The target is a YaeQ family protein from Bdellovibrionales.

Target sequence: MLYRFQIELSDIDRGVYESLDFRVAQHPSETYPYMLSRVLAYCLAYQDGLEFTPGGLADPDAPALRKLGGLNTIDLWIEIGNPSARKLHKAGKSAKEVMVFTYKNPEVLLTEVKNGDVHRASDLQISAFDAKFLDLLGEKVEKNNTWSLLVQQGQMDITVKGETFTSDVGQFSVT

Starting binder sequence: QRRLSRRGRADELERLRALASYLSSAARAARGSGSPEAVDELIALLEQMLSSASRYERHIIRAYLRQLEAYRAQQRRRQ

Here is the predicted structure of the unmutated complex.
């Protein structure tokens, strides 16, 4: 199903202020928490040129979101969920910057990375969403969505249809 | 605004963060007071601030207005 998102983004932590208007196709095998994590990652990592990778969910070796650089390079590689250490190793060799946005247990992901042979593991930026927050937010999703997203001090406030939903975004790194 | 000097850009970013910090605290206080009048007064203040706000200040002020208006509407439904 194709969803439209019109999101007024005020990311105080990064100094990013944008009126976003984009579409997301939910793939038949894609869960609601996964799709919403893709939407939130797009906002929280927003920069010019960031895109949902065309055919990304159909290609196990592709990022879920990306920003291409010059000369067939990848400036930003974004993973959703808890990817394998093998995939993160490939991402680290392929891209200038790698981020993970997970709706799953971030400690499981950290253990996987620490025990694996992940290229530039210490540069990996891991953000975690609260699963209950994604479930509540999912109950408000429609074909056309108008959100206000405020990000301040690691906390998200999403205002949609006269209600505000608040959640922290966990931040983790491999050290 | 995109052509601001490095110092001018840094000053603007600092002012925007200060504005956001003030509005966050004021909104939290108004909601926590239990006073519908405190919420109404803060909304009115933010609406006045929009008339003289810069583009990025307007973005921040509108975000807090949407939050406060949602809160006010939710409180009225509980009555």
């Amino acid at each position: 199903m194709l969803y439209r998102f019109q999101i007024e983004l005020s990311d105080i932590d990064r100094g990013v202020y944008e009126s976003l208007d984009f579409r997301v196709a939910q793939h038949p095998s894609e869960t609601y928490p996964y799709m919403l994590s893709r939407v939130l990652a797009y906002c929280l990592a927003y920069q010019d040129g960031l895109e949902f990778t065309p055919g990304g969910l159909a290609d196990p070796d592709a990022p879920a979101l990306r920003k291409l650089g010059g000369l067939n390079t990848i400036d930003l590689w974004i993973e959703i969920g808890n990817p394998s250490a093998r995939k993160l190793h490939k991402a680290g060799k392929s891209a200038k910057e790698v981020m993970v946005f997970t709706y799953k247990n971030p400690e499981v992901l950290l253990t996987e990375v620490k025990n694996g042979d992940v290229h530039r593991a210490s540069d990996l930026q891991i953000s975690a969403f609260d699963a209950k927050f994604l479930d509540l937010l999912g109950e408000k999703v429609e074909k056309n969505n108008t959100w206000s997203l405020l990000v301040q001090q690691g906390q998200m406030d999403i205002t949609v249809k006269g209600e505000t939903f608040t959640s922290d975004v966990g931040q983790f790194s491999v050290t | 605004q995109r052509r601001l000097s490095r110092r001018g850009r840094a000053d603007e970013l600092e002012r925007l963060r200060a504005l956001a910090s003030y509005l966050s605290s004021a909104a939290r206080a108004a909601r926590g007071s239990g006073s519908p009048e405190a919420v109404d007064e803060l909304i009115a203040l933010l609406e006045q601030m929009l008339s003289s706000a810069s583009r990025y200040e307007r973005h921040i002020i509108r975000a807090y207005l949407r939050q406060l208006e949602a809160y006010r509407a939710q409180q009225r439904r509980r009555q």

All structures and binding effects described here are computed and, however plausible, have not been measured.

## Variant 1: Ile60→Ala/Tyr64→Arg

Ile60→Ala/Tyr64→Arg, in the binder's third helix, ranks far worse than the starting design. Originally, Ile60 lies against target Ile12 and Tyr17, while Tyr64 rests on target Leu150 and hydrogen-bonds to Gln152. The variant cannot be placed reliably on the target. Lost hydrophobic packing is a likely cause, though the mutations are not tested separately. The starting design is kept.

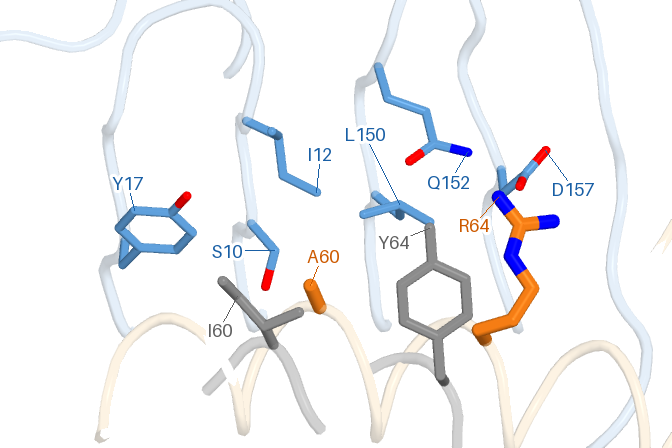
Ile60→Ala/Tyr64→Arg near target Ile12, Tyr17, Leu150 and Gln152, with old side chains in gray, new ones in orange and target residues in blue. Dashes in these pictures mark polar contacts in a single prediction; only those that persist from model to model count as bonds in the text.

## Variant 2: Ala20→Met/Ser24→Ala

Ala20→Met/Ser24→Ala, in the first helix, is predicted to bind far more weakly. Ala20 originally sits against target Ile12, and Ser24 only grazes target Gln152. No dependable binding arrangement emerges for the variant. Methionine may be too large for the space beside Ile12, although the serine mutation could also contribute. Both are discarded.

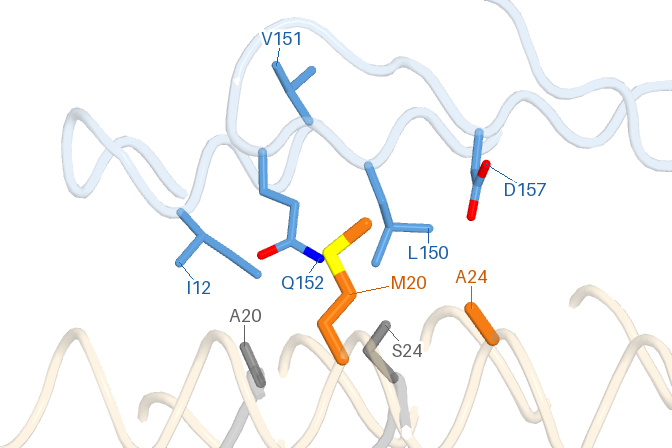
Ala20→Met/Ser24→Ala near target Ile12, Leu150 and Gln152.

## Variant 3: Leu13→His

With Leu13→His, in the first helix, the modelled interaction gets stronger. Leucine makes no consistent target contact, whereas histidine brushes the target's Ile12, Asp13, Arg14 and Gly15. A polar side chain may suit this charged loop better, but such light contacts do not fully explain the gain. This becomes the best design so far.

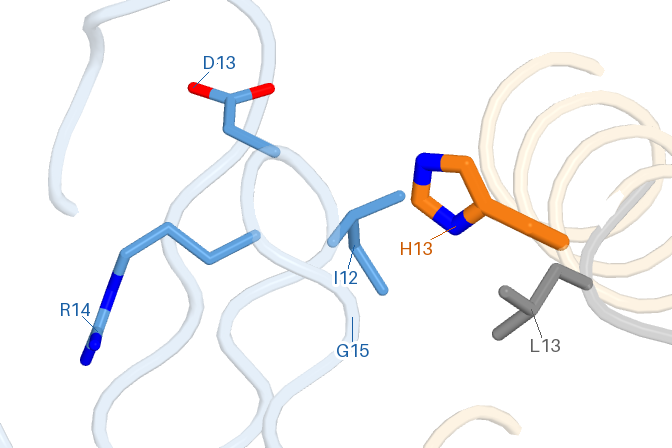
Leu13→His beside target Ile12, Asp13, Arg14 and Gly15.

## Variant 4: Ala20→Leu

Ala20→Leu is predicted to diminish binding sharply. In the best design so far, Ala20 touches target Ile12 and its backbone hydrogen-bonds to target Gln152. With leucine, the binder's position becomes uncertain. Together with the methionine variant, this single mutation suggests that the first helix lies too close to the target here for a bulky side chain. Alanine stays.

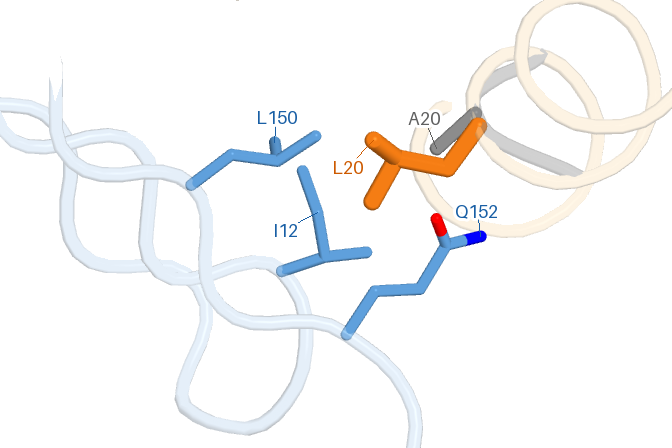
Ala20→Leu, laid onto the earlier design's pose, near target Ile12, Leu150 and Gln152.

## Variant 5: His59→Gln/Ala63→Glu

His59→Gln/Ala63→Glu, in the third helix, ranks far worse. Like histidine, Gln59 hydrogen-bonds to target Glu8, Ser10 and the Leu9 backbone and touches Tyr17. However, it loses the packing against target Glu8 and Glu18 and the backbone hydrogen bond to Ser10. Glu63 keeps alanine's contact with target Leu150 and adds a hydrogen bond to Ser148, while binder Arg66 loses contact with target Glu8. Either removing the ring or placing a charge against leucine could be costly, and the pair is dropped.

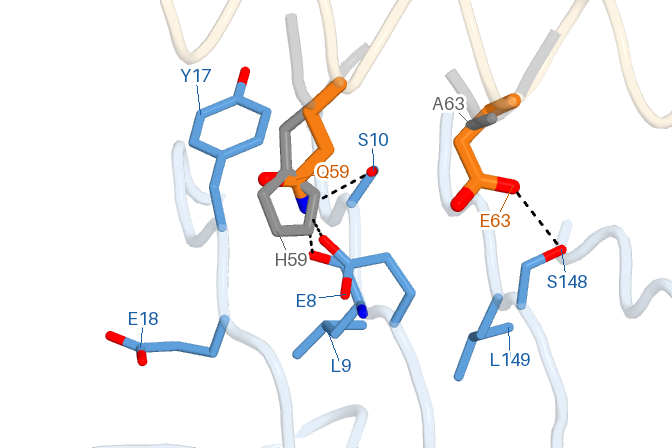
His59→Gln/Ala63→Glu near target Glu8, Ser10, Tyr17 and Ser148.

## Variant 6: His59→Leu/Ile60→Met

His59→Leu/Ile60→Met is predicted to bind more weakly. Leu59 retains the packing against target Glu8, Tyr17 and Glu18 but cannot form histidine's side-chain hydrogen bonds. Met60, like isoleucine, touches target Ile12 and Tyr17. Among other shifts, binder Arg62 gains a salt bridge to target Glu8, while binder Arg17 loses contact with target Ile12. Leucine or the more flexible methionine may fit less snugly, and neither is retained.

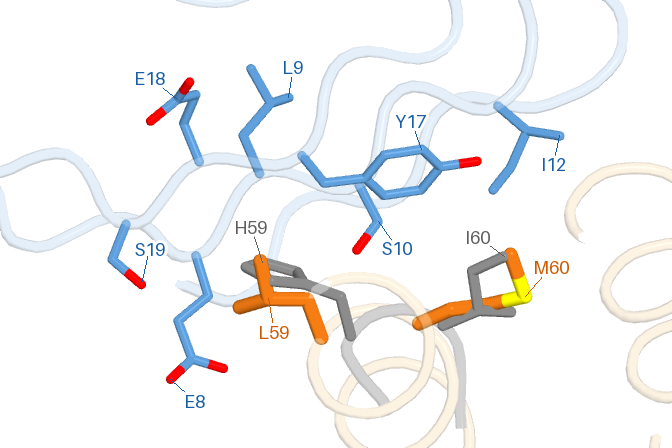
His59→Leu/Ile60→Met near target Glu8, Ser10, Ile12 and Tyr17.

## Variant 7: His59→Phe

His59→Phe is predicted to boost binding. Phenylalanine also gives up the side-chain hydrogen bonds, while keeping the backbone bond to target Ser10 and the packing against Glu8, Tyr17 and Glu18. Binder Arg62 and Arg66 both form salt bridges to target Glu8, and the bond from binder Ala20 to target Gln152 disappears. A flat ring covering these strands appears to matter more than histidine's polar atoms. Phe59 joins His13 in the best design so far.

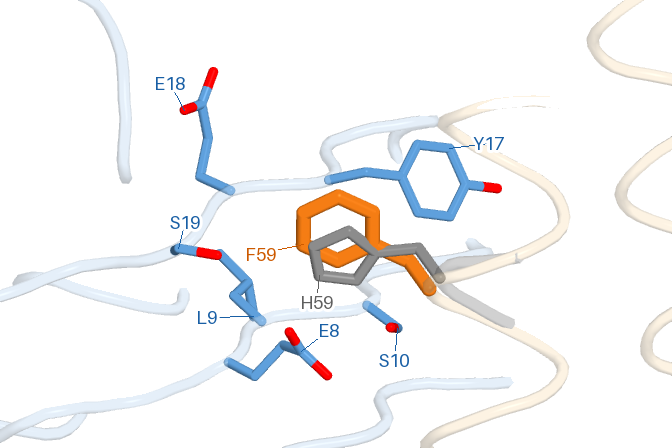
His59→Phe against target Glu8, Ser10, Tyr17 and Glu18.

## Variant 8: Tyr56→Lys/Gln67→Ile

Tyr56→Lys/Gln67→Ile, in the third helix, is predicted to bind more tightly. Lys56 lies against target Tyr17, as tyrosine did. Ile67 still touches target Asp157 but loses glutamine's hydrogen bond to it and the contact with Thr164, while binder Arg66 now reaches target Thr159. Lysine may benefit from the acidic target surface nearby, or isoleucine may pack more favorably. The contacts do not settle which mutation helps, and both are carried forward.

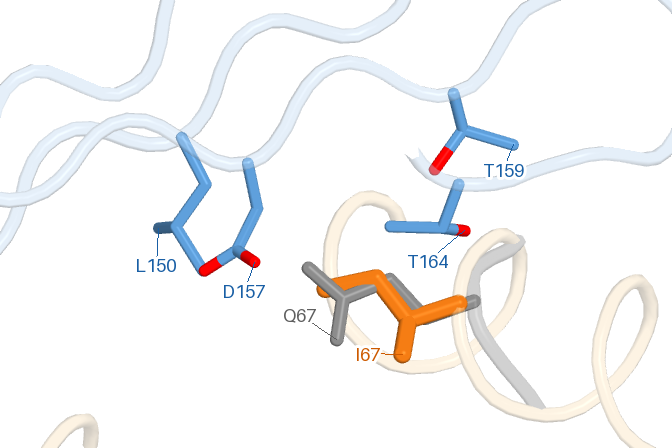
Gln67→Ile near target Leu150, Asp157, Thr159 and Thr164.

## Variant 9: Phe59→Trp/Ile67→Pro

The modelled interaction gets much weaker with Phe59→Trp/Ile67→Pro. Trp59 keeps phenylalanine's contacts with target Tyr17, Glu18 and Ser19 but loses those with Glu8 and Ser10. Pro67 touches target Thr159 instead of Asp157. Binder Arg17 trades its contact with target Ile12 for a salt bridge to Asp13, and binder Leu16 and Arg62 lose their target partners. An oversized ring, a helix distorted by proline, or both could explain these shifts. The pair is rejected.

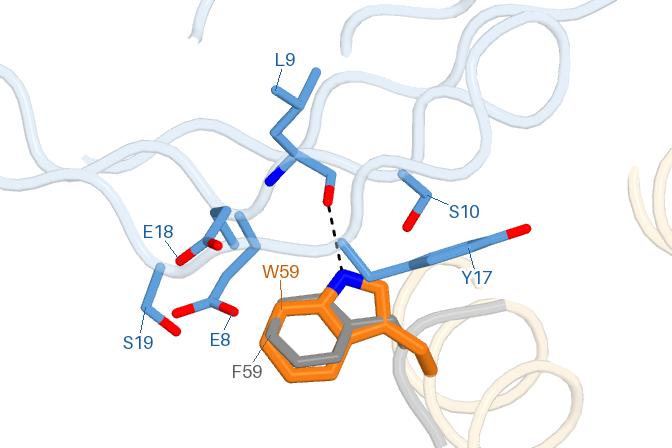
Phe59→Trp near target Glu8, Ser10, Tyr17, Glu18 and Ser19.

## Variant 10: Arg66→Thr

Arg66→Thr, in the third helix, ranks about the same as the best design so far. Threonine preserves the contacts with target Ser148 and Thr159 but not the salt bridge to Glu8, and binder Ala70 loses contact with target Glu163. The bridge may be dispensable because binder Arg62 also pairs with that glutamate. Arg66 is kept.

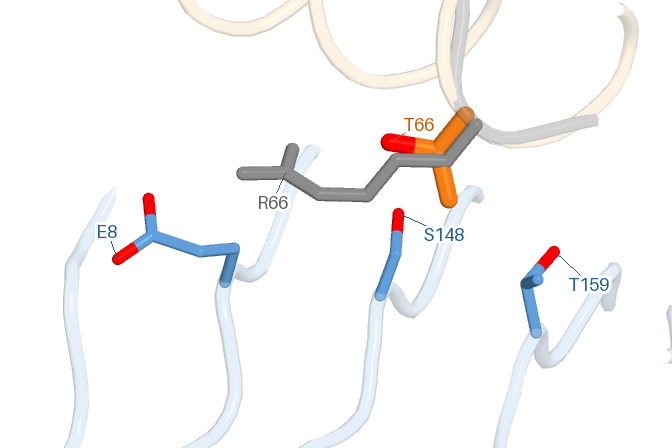
Arg66→Thr near target Glu8, Ser148 and Thr159.

## Variant 11: Arg17→Leu

Arg17→Leu, in the first helix, leaves predicted binding essentially unchanged. Both side chains lie against target Ile12, suggesting that this contact relies on arginine's hydrocarbon stem and not its charge. The mutation is not adopted.

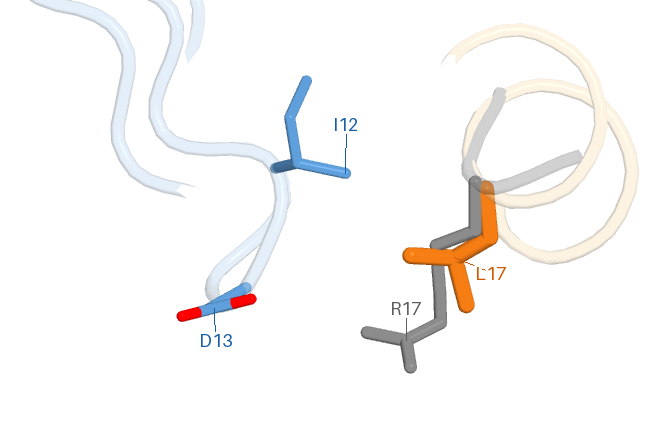
Arg17→Leu beside target Ile12 and Asp13.

## Variant 12: Arg17→His

With Arg17→His, the modelled interaction holds steady. Histidine likewise maintains the contact with target Ile12, so this position seems to accept quite different chemistries. Arginine remains.

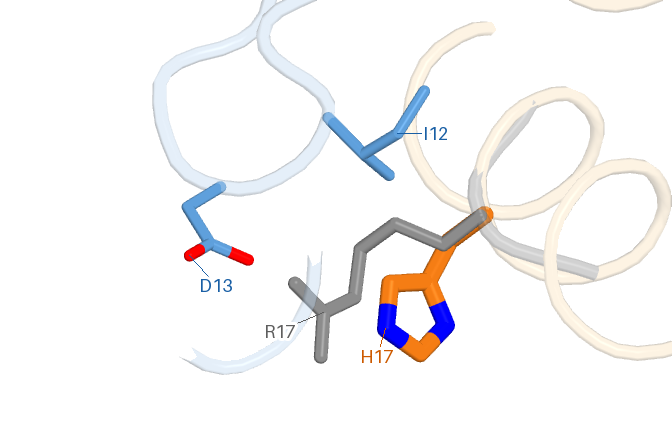
Arg17→His beside target Ile12 and Asp13.

## Variant 13: Arg77→Met

Arg77→Met, near the end of the third helix, is predicted to bind about as tightly. Arginine only skims target Gly162, and methionine makes no lasting contact, so there is probably little to lose here. The best design so far stands.

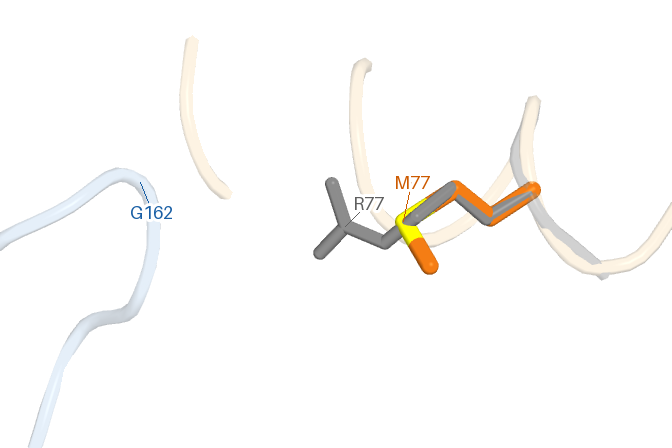
Arg77→Met near target Gly162.

## Variant 14: Ala26→Lys

Ala26→Lys, in the first helix, makes no appreciable difference to predicted binding. Neither residue consistently touches the target, as expected for a position outside the interface. Alanine is retained.

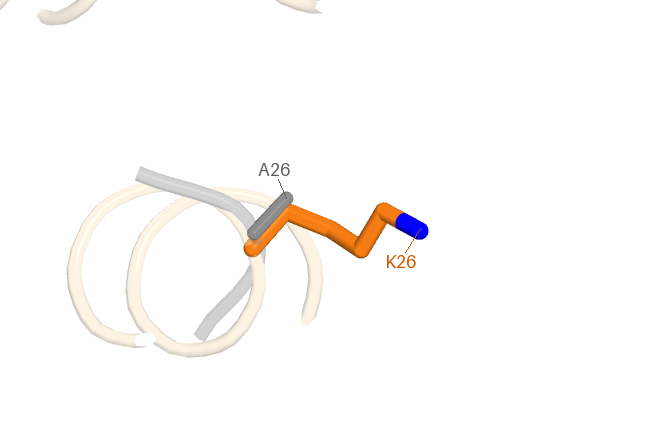
Ala26→Lys, with no target residue close enough to be drawn.

## Variant 15: Ala70→Ser

Ala70→Ser, in the third helix, ranks about level with the best design so far. Serine keeps alanine's contacts with target Gly162 and Glu163 and adds a hydrogen bond to Thr164. That bond may merely replace one to water, giving little net benefit. The mutation is not carried forward.

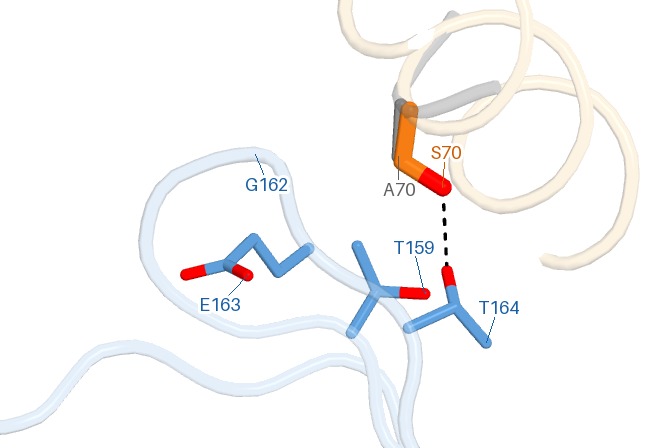
Ala70→Ser near target Gly162, Glu163 and Thr164.

## Variant 16: Arg66→Ala

Arg66→Ala is predicted to have little effect on binding. Alanine still touches target Thr159 but loses the Ser148 contact and the Glu8 salt bridge. As with threonine, the result implies that the long, charged side chain contributes little. The design is left as it was.

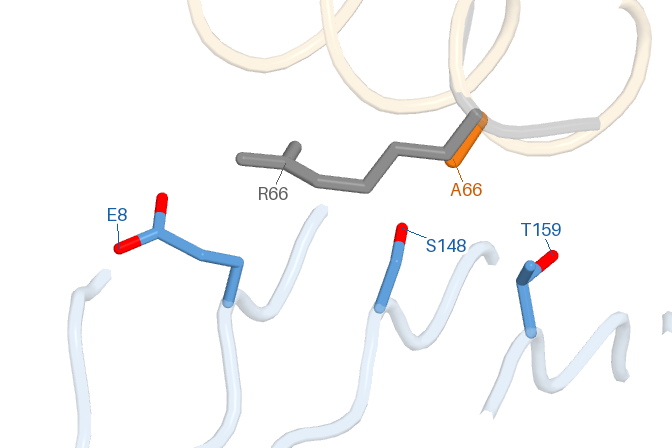
Arg66→Ala near target Glu8, Ser148 and Thr159.

## Variant 17: Lys56→Ala/Ala63→Glu

Lys56→Ala/Ala63→Glu is predicted to diminish binding greatly. Ala56 still touches target Tyr17. Glu63 again lies against target Leu150 and hydrogen-bonds to Ser148, while binder Arg62 loses its salt bridge to target Glu8. Both variants containing Glu63 rank far worse, suggesting that a carboxylate is poorly suited between this leucine and the nearby acidic residues, although it is never tested alone. Neither mutation is kept.

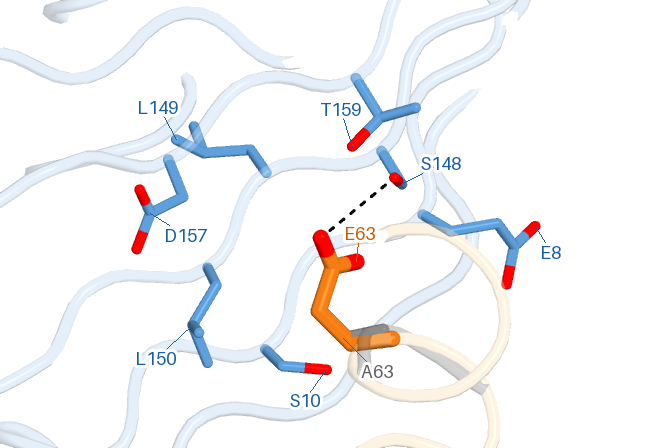
Ala63→Glu near target Glu8, Ser148, Leu150 and Asp157.

## The resulting design

The best design overall is variant 8, which carries Leu13→His/Tyr56→Lys/His59→Phe/Gln67→Ile. It ranks far better than the starting design, and its interface is predicted with confidence.

Final binder sequence: QRRLSRRGRADEHERLRALASYLSSAARAARGSGSPEAVDELIALLEQMLSSASRKERFIIRAYLRILEAYRAQQRRRQ

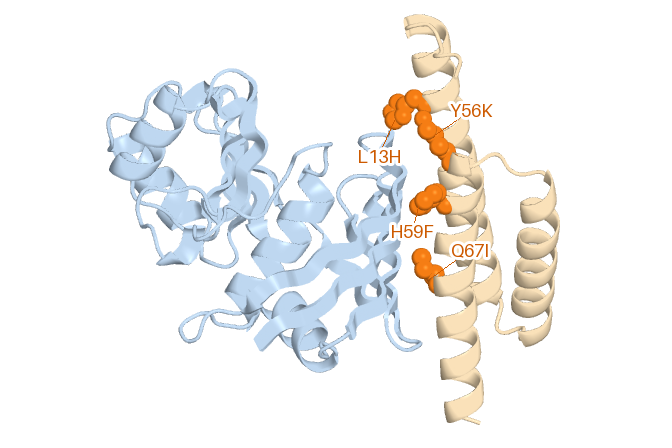
The final complex, with the target in pale blue, the binder in pale orange and side chains that differ from the start as orange spheres.

## What the predictions favor

The predictions favor a binder whose first and third helices cover target Ile12, Tyr17 and Leu150. Binder position 59 does best with phenylalanine, spanning target Glu8, Tyr17, Glu18 and Ser19, and position 20 with a small alanine against target Ile12. Hydrophobic Leu16 and Ile60, small Ala63 and aromatic Tyr64 complete the modelled core, although none is varied alone. Around it, binder His13 is favored beside the target's charged loop, Lys56 and Ile67 are favored as a pair, and Arg62 supplies a positive charge opposite target Glu8.

Binder positions 17, 26, 66, 70 and 77 tolerate the replacements tried. The clearest thing to avoid is bulk at position 20. Paired mutations also argue against glutamate at 63, combining tryptophan at 59 with proline at 67, and replacing Ile60 and Tyr64 with alanine and arginine. Overall, a close steric fit appears to count for more in these predictions than added hydrogen bonds.